# Reshaping a minibinder for a BcepMu gp16 family protein

The target is a phage-associated protein of the BcepMu gp16 family.

Target sequence: MKIDNANHIHAALRAQGMSCRAWGIEHGYHPRTVLDCIKAFAPNMKRKPKRPLSRQIVADLSKTIGVDLLGEENE

Starting minibinder: SFLRDLKAEQQAEMAKLLAKNPNATDAKAKFDALMDEMDADIDAVEKYESSGKGPLSANEHGGLLYKYEMKYTAIADEVEASQ

Co-folded model of the target and the binder:
């Protein structure tokens, strides 16, 4: 499955058996922060996180779903 | 369906949150309304899939997940803030 927008990221998390909220809690992140990161940094938004917490969240999401969301194809 | 699983997860957590915050009556009302809305979407998805049109696309699937994750998180935050 191609991961392009925030909806695709949510679907990929569910395919791993997790809600976004449960994933965030398991990794020590506030669920609202995770939701904001998914919305802001999905590939179609053409933005990458600059702040350490946001970068950490997106890196962990990438590991979970098996797609490099921190790739160089943006900005 | 994936929405039935999500509903069960949100109901189980909300029961725990409300047990710790019995005064969060407005948030509880919002949660009950959200579950009614989810029941309508569950019925619609099951009818769609049983008609031979399914499965939902990744975008449709993720859109429903996003909808209920956002709405539930706002309600859960409201319950926790009432502590």
């Amino acid at each position: 499955m191609k991961i392009d927008n925030a909806n695709h990221i949510h679907a990929a998390l569910r395919a791993q058996g997790m809600s976004c909220r449960a994933w965030g809690i398991e990794h020590g992140y506030h669920p609202r922060t995770v939701l904001d990161c998914i919305k802001a940094f999905a590939p179609n938004m053409k933005r990458k996180p600059k702040r350490p917490l946001s970068r950490q969240i997106v890196a962990d999401l990438s590991k979970t779903i098996g797609v490099d969301l921190l790739g160089e194809e943006n900005e | 369906s994936f929405l039935r699983d999500l509903k069960a997860e949100q109901q189980a957590e909300m029961a725990k949150l409300l047990a710790k915050n019995p005064n969060a009556t407005d948030a509880k009302a919002k949660f009950d309304a959200l579950m009614d809305e989810m029941d309508a979407d569950i019925d619609a998805v099951e009818k769609y899939e049983s008609s031979g049109k399914g499965p939902l696309s990744a975008n449709e699937h993720g859109g429903l997940l996003y909808k209920y994750e956002m709405k539930y998180t706002a309600i859960a935050d409201e319950v926790e803030a009432s502590q």

Every structure and every change in binding described here is a computational prediction, and none has been checked by experiment.

## Helix 3 and the target's helices

The first mutant combines G63->A and D77->E, and relative to the starting design it is predicted to favor complex formation. Both positions lie on the binder's helix 3. D77 only grazes target H30, whereas glutamate, one carbon longer, forms a salt bridge with target R32. A63 stays at the fringe of target N7, as glycine does, and binder N59 loses a backbone hydrogen bond to N7. The new charge pair is the likelier source of the gain, though neither replacement is tested alone. This mutant becomes the incumbent, the best design so far and the base for further changes.

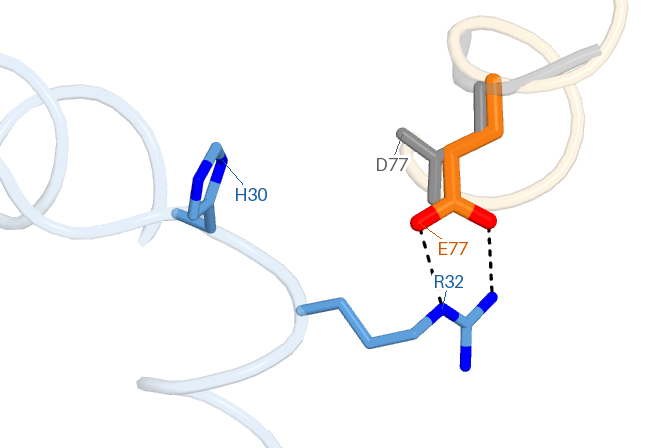
D77->E beside target H30 and R32, with the old side chain in gray, the new one in orange and target residues in blue. Throughout, dashed lines are the polar contacts of just the one model drawn; the text goes by what most predictions agree on, which may be fewer bonds.

With E69->W and T73->W, predicted binding trails the incumbent's by a wide margin. Binder E69 rests against target S19 and C20 and hydrogen bonds to the backbone of C20 and R21, while T73 lies against target R32 and L35. The mutant cannot be placed reliably on the target. Tryptophan cannot accept hydrogen bonds as a carboxylate does, and two such large rings may also crowd the site.

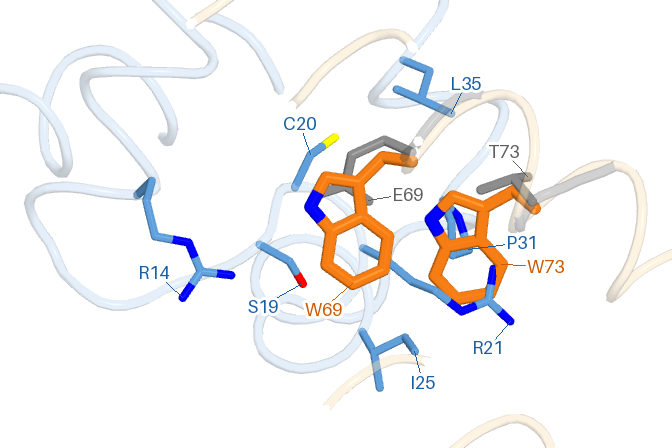
E69->W and T73->W overlaid on the incumbent's pose, near target S19, C20, R21 and L35.

Next come K28->R and Y66->W: a computed gain in affinity. Position 28, on binder helix 2, makes no lasting contact with the target as either residue. On helix 3, Y66 leans on target H10, and the broader tryptophan keeps that contact while reaching A6 and K39. Binder M70 slips away from target L35, but the wider coverage plausibly outweighs this. A contribution from R28 cannot be excluded, and both replacements carry forward.

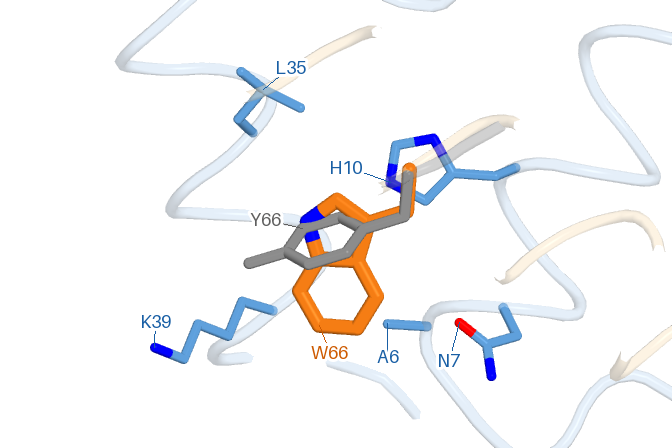
Y66->W among target A6, N7, H10, L35 and K39.

## Around the target's N-terminus

Relative to the incumbent, A58->G with A63->F is predicted to strongly disfavor the complex. Binder A58 sits against target M1, while glycine merely skims N7, H8 and A11. For all its size, F63 engages target N7 no more than alanine does, and binder W66 loses its contacts with target A6 and K39. Glycine tends to loosen helices and phenylalanine needs room, so either could be shifting helix 3.

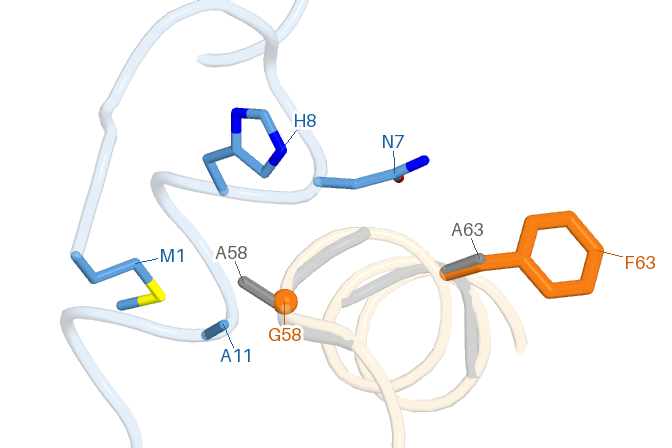
A58->G and A63->F with target M1, N7, H8 and A11.

Modelled binding by the L6->R, A58->Q mutant falls far short of the incumbent's. L6, on binder helix 1, lies at the edge of target R14 and S19, and A58 touches target M1. No dependable bound structure emerges. An arginine near R14 could be repelled, and glutamine may fit poorly in alanine's place, but both explanations are conjecture.

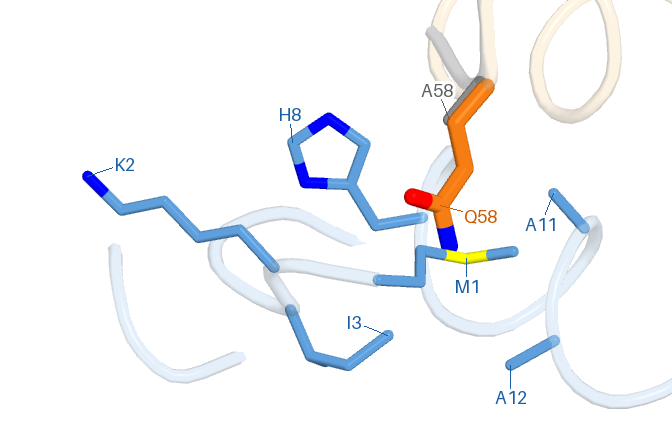
A58->Q superimposed on the incumbent's pose, with target M1, I3, H8 and A11 nearby.

## From target L35 across to H10 and R14

Pairing M70->L with T73->I brings a large loss in predicted affinity. Binder L70 settles against target L35, which methionine only brushes in this incumbent. T73 here hydrogen bonds to target R21 and contacts R32 and L35. Isoleucine touches R21, P31 and L35, but has no hydroxyl for the hydrogen bond and gives up R32. Binder W66 also loses target A6. Added hydrophobic contact may be a poor trade for a small polar group between two arginines.

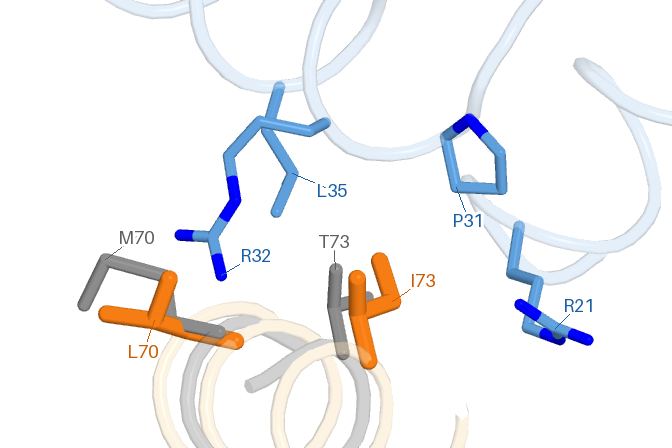
M70->L and T73->I beside target R21, P31, R32 and L35.

N59->E together with T73->L is expected to make the complex much less favorable. Binder N59 hydrogen bonds to target N5 and N7 with an amide that can both donate and accept, whereas glutamate can only accept. Leucine removes the T73 hydroxyl and adds bulk near target R21, R32 and L35. The mutant has no trustworthy placement, so the cost cannot be assigned to either change.

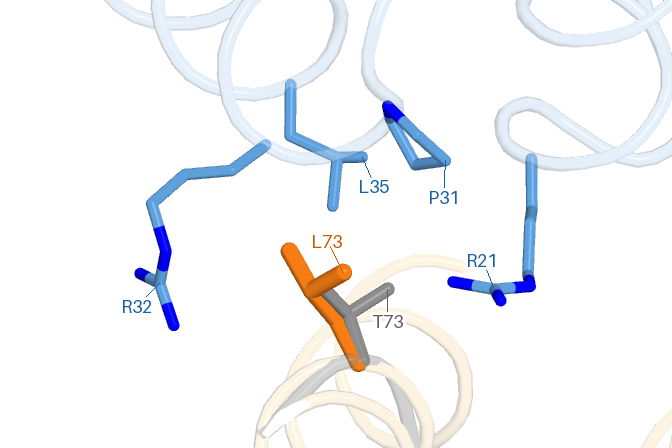
T73->L with target R21, P31, R32 and L35.

The L65->V, E80->D mutant lags far behind the incumbent in computed binding. Valine still meets target H10 and R14, as leucine does, and shortening binder E80 removes only a glancing contact with target R21. Elsewhere, binder F2 and H61 pick up target R14, E69 swaps its hydrogen bond to the R21 backbone for one to target S19, and T73 loses target R32. The local contacts do not explain so large a drop, although these shifts suggest that the binder sits differently.

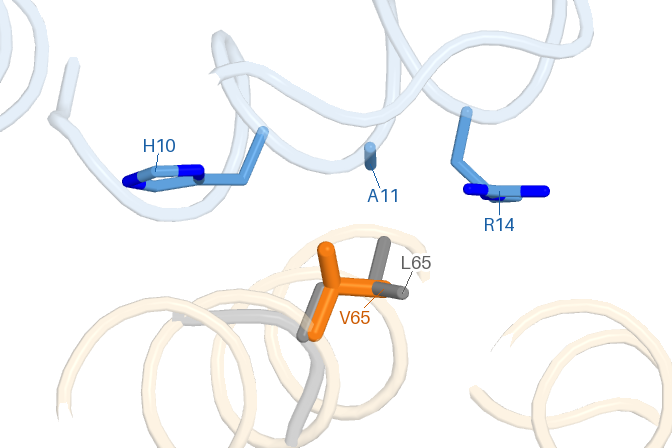
L65->V next to target H10, A11 and R14.

## The polar contacts along helix 3

For H61->K with A74->S, the prediction is a gain in affinity. Binder H61 rests on target A11, while lysine finds no stable partner. A74 hardly reaches target R32, but serine adds a hydroxyl that hydrogen bonds to it with little extra bulk. Binder F2 also comes into contact with target R14. The new bond is an appealing explanation, though the two replacements are not separated. Both join the incumbent.

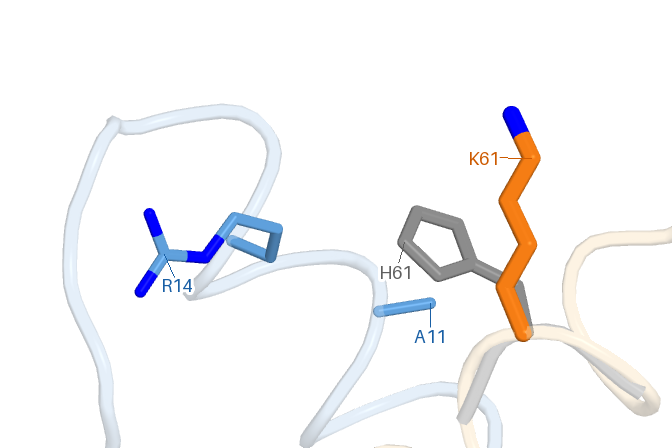
H61->K beside target A11 and R14.

Relative to this new incumbent, N59->R with A63->E is modelled as strongly disfavoring complex formation. The pair puts long, charged side chains where binder N59 hydrogen bonds to target N5 and N7 and where A63 lightly touches N7. No convincing bound arrangement is found. This neutral, polar patch may simply suit short side chains better.

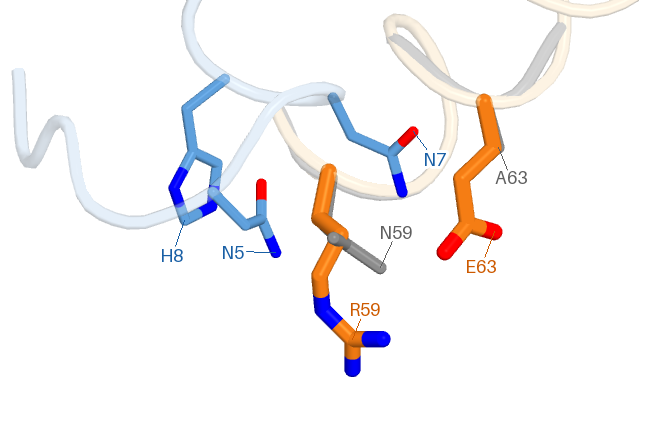
N59->R and A63->E laid onto the incumbent's pose, near target N5, N7 and H8.

Predicted binding with W66->M and S74->D resembles the incumbent's. Methionine keeps target H10 but lacks tryptophan's contacts with A6 and K39. Aspartate turns the hydrogen bond with target R32 into a salt bridge, and binder E69 gains contact with target H10. A loss at one site may offset a gain at the other, or both effects may be small. Neither replacement is kept.

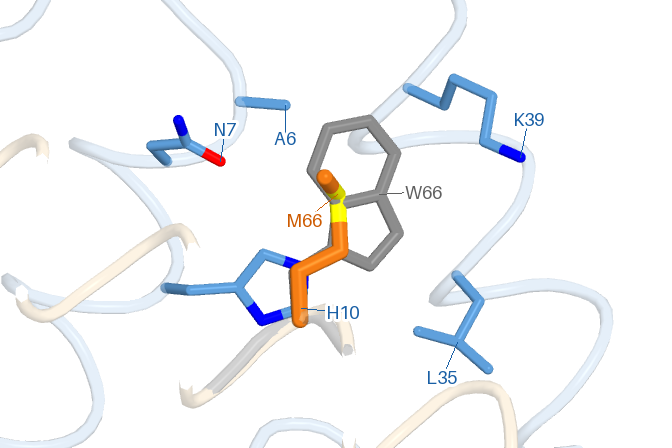
W66->M among target A6, N7, H10, L35 and K39.

## Helix 1 and the middle of helix 3

On helix 1, F2->M and E13->F give essentially no change in computed affinity. Methionine lies against target R14 just as phenylalanine does. F13 gives up the E13 salt bridge to target R21, but stays against that arginine and adds target I25. Meanwhile binder E9 gains a hydrogen bond to target S19, and E69 loses its contact there. Nonpolar contact may be standing in for the charge pair. The incumbent stays.

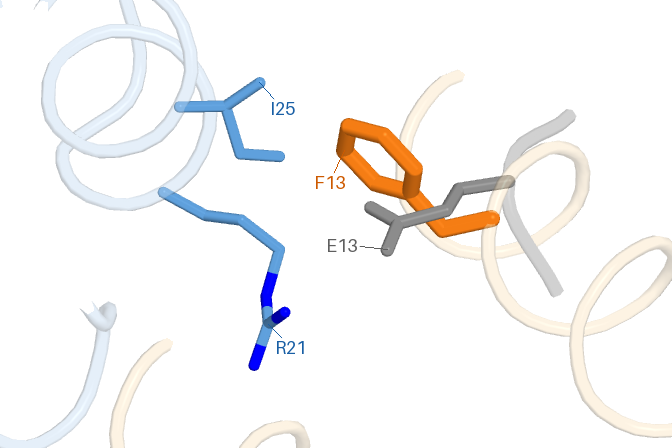
E13->F beside target R21 and I25.

W66->R combined with Y72->W is predicted to work heavily against complex formation. Binder W66 covers target A6, H10 and K39, and Y72 lies along target R21. The mutant's position is too uncertain to read contacts from. Arginine removes a broad ring and brings positive charge toward K39, which could be costly, but the larger ring at 72 may also fit badly.

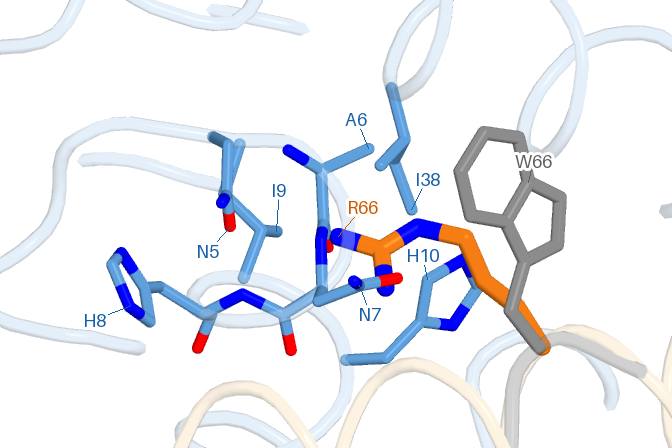
W66->R overlaid on the incumbent's pose, with target residues including A6, N7, H10 and I38.

Expected binding by the D5->W, T73->D mutant is far weaker than the incumbent's. Binder D5 has only a marginal contact with target R14, while T73 nestles against target R32 and L35. No reliable complex is obtained. Aspartate might seem a natural partner for R32, but it would also put a charge against nonpolar L35. Tryptophan at 5 could do its own harm by replacing an acid near R14 with a bulky ring.

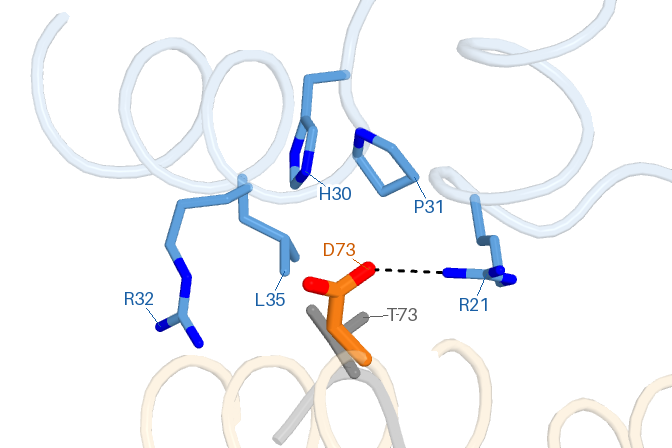
T73->D with target R21, H30, P31, R32 and L35.

L6->G with E69->D produces a steep loss in modelled affinity. Binder E69 contacts target S19 and C20 and hydrogen bonds to the C20 backbone. Aspartate keeps the charge but may be too short to reach. L6 scarcely meets target R14 and S19, yet glycine there could destabilize helix 1. With no well-defined placement for the mutant, both remain inferences.

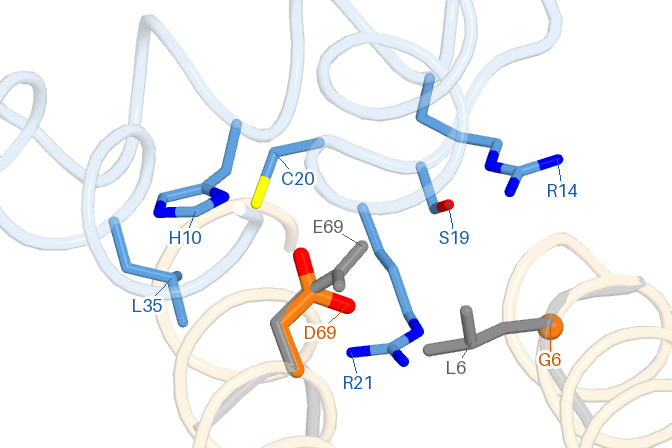
L6->G and E69->D superimposed on the incumbent's pose, near target R14, S19, C20 and R21.

Relative to the incumbent, E9->T with W66->Q is predicted to disfavor the complex. Binder E9 forms a salt bridge with target R14, whereas the short, neutral threonine makes no persistent contact. Glutamine at 66 retains target H10 and loses A6 and K39. Methionine loses the same contacts in a mutant that holds level, so the missing salt bridge may matter here, although the different partner replacements blur the comparison.

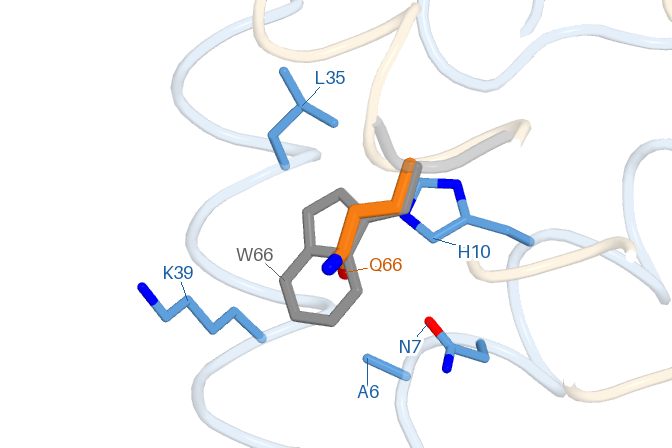
W66->Q among target A6, N7, H10, L35 and K39.

## The whole interface

The best design carries K28->R, H61->K, G63->A, Y66->W, A74->S and D77->E. Its predicted binding is far better than the starting design's, and its interface is modelled with confidence.

Final sequence: SFLRDLKAEQQAEMAKLLAKNPNATDARAKFDALMDEMDADIDAVEKYESSGKGPLSANEKGALLWKYEMKYTSIAEEVEASQ

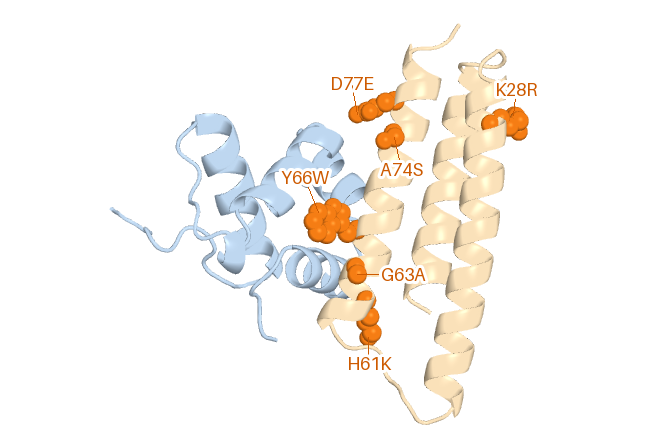
The final complex, with the target in pale blue, the binder in pale orange and side chains that differ from the start as orange spheres.

The predictions favor a binder that engages three target arginines through both packing and polar contacts. Target R14 pairs with binder E9 and rests against F2 and L65. Target R21 meets Y72 and E13, where phenylalanine also appears tolerable. Target R32 takes a hydrogen bond from S74 and a salt bridge from E77.

Along the rest of helix 3, they favor an amide at 59 for target N5 and N7, a broad aromatic at 66 for target A6, H10 and K39, and a glutamate at 69 that reaches the target's C20 backbone. Flexible M70 and small, polar T73 cover target L35.

Because the replacements come in pairs, the warnings are tentative. Every mutant that alters binder L6, A58, N59, E69 or T73 fares far worse in the predictions, as does the one that shortens L65 and E80. The models also argue against large side chains at 63, glycine at 6 or 58, and new positive charge facing target R14 or K39.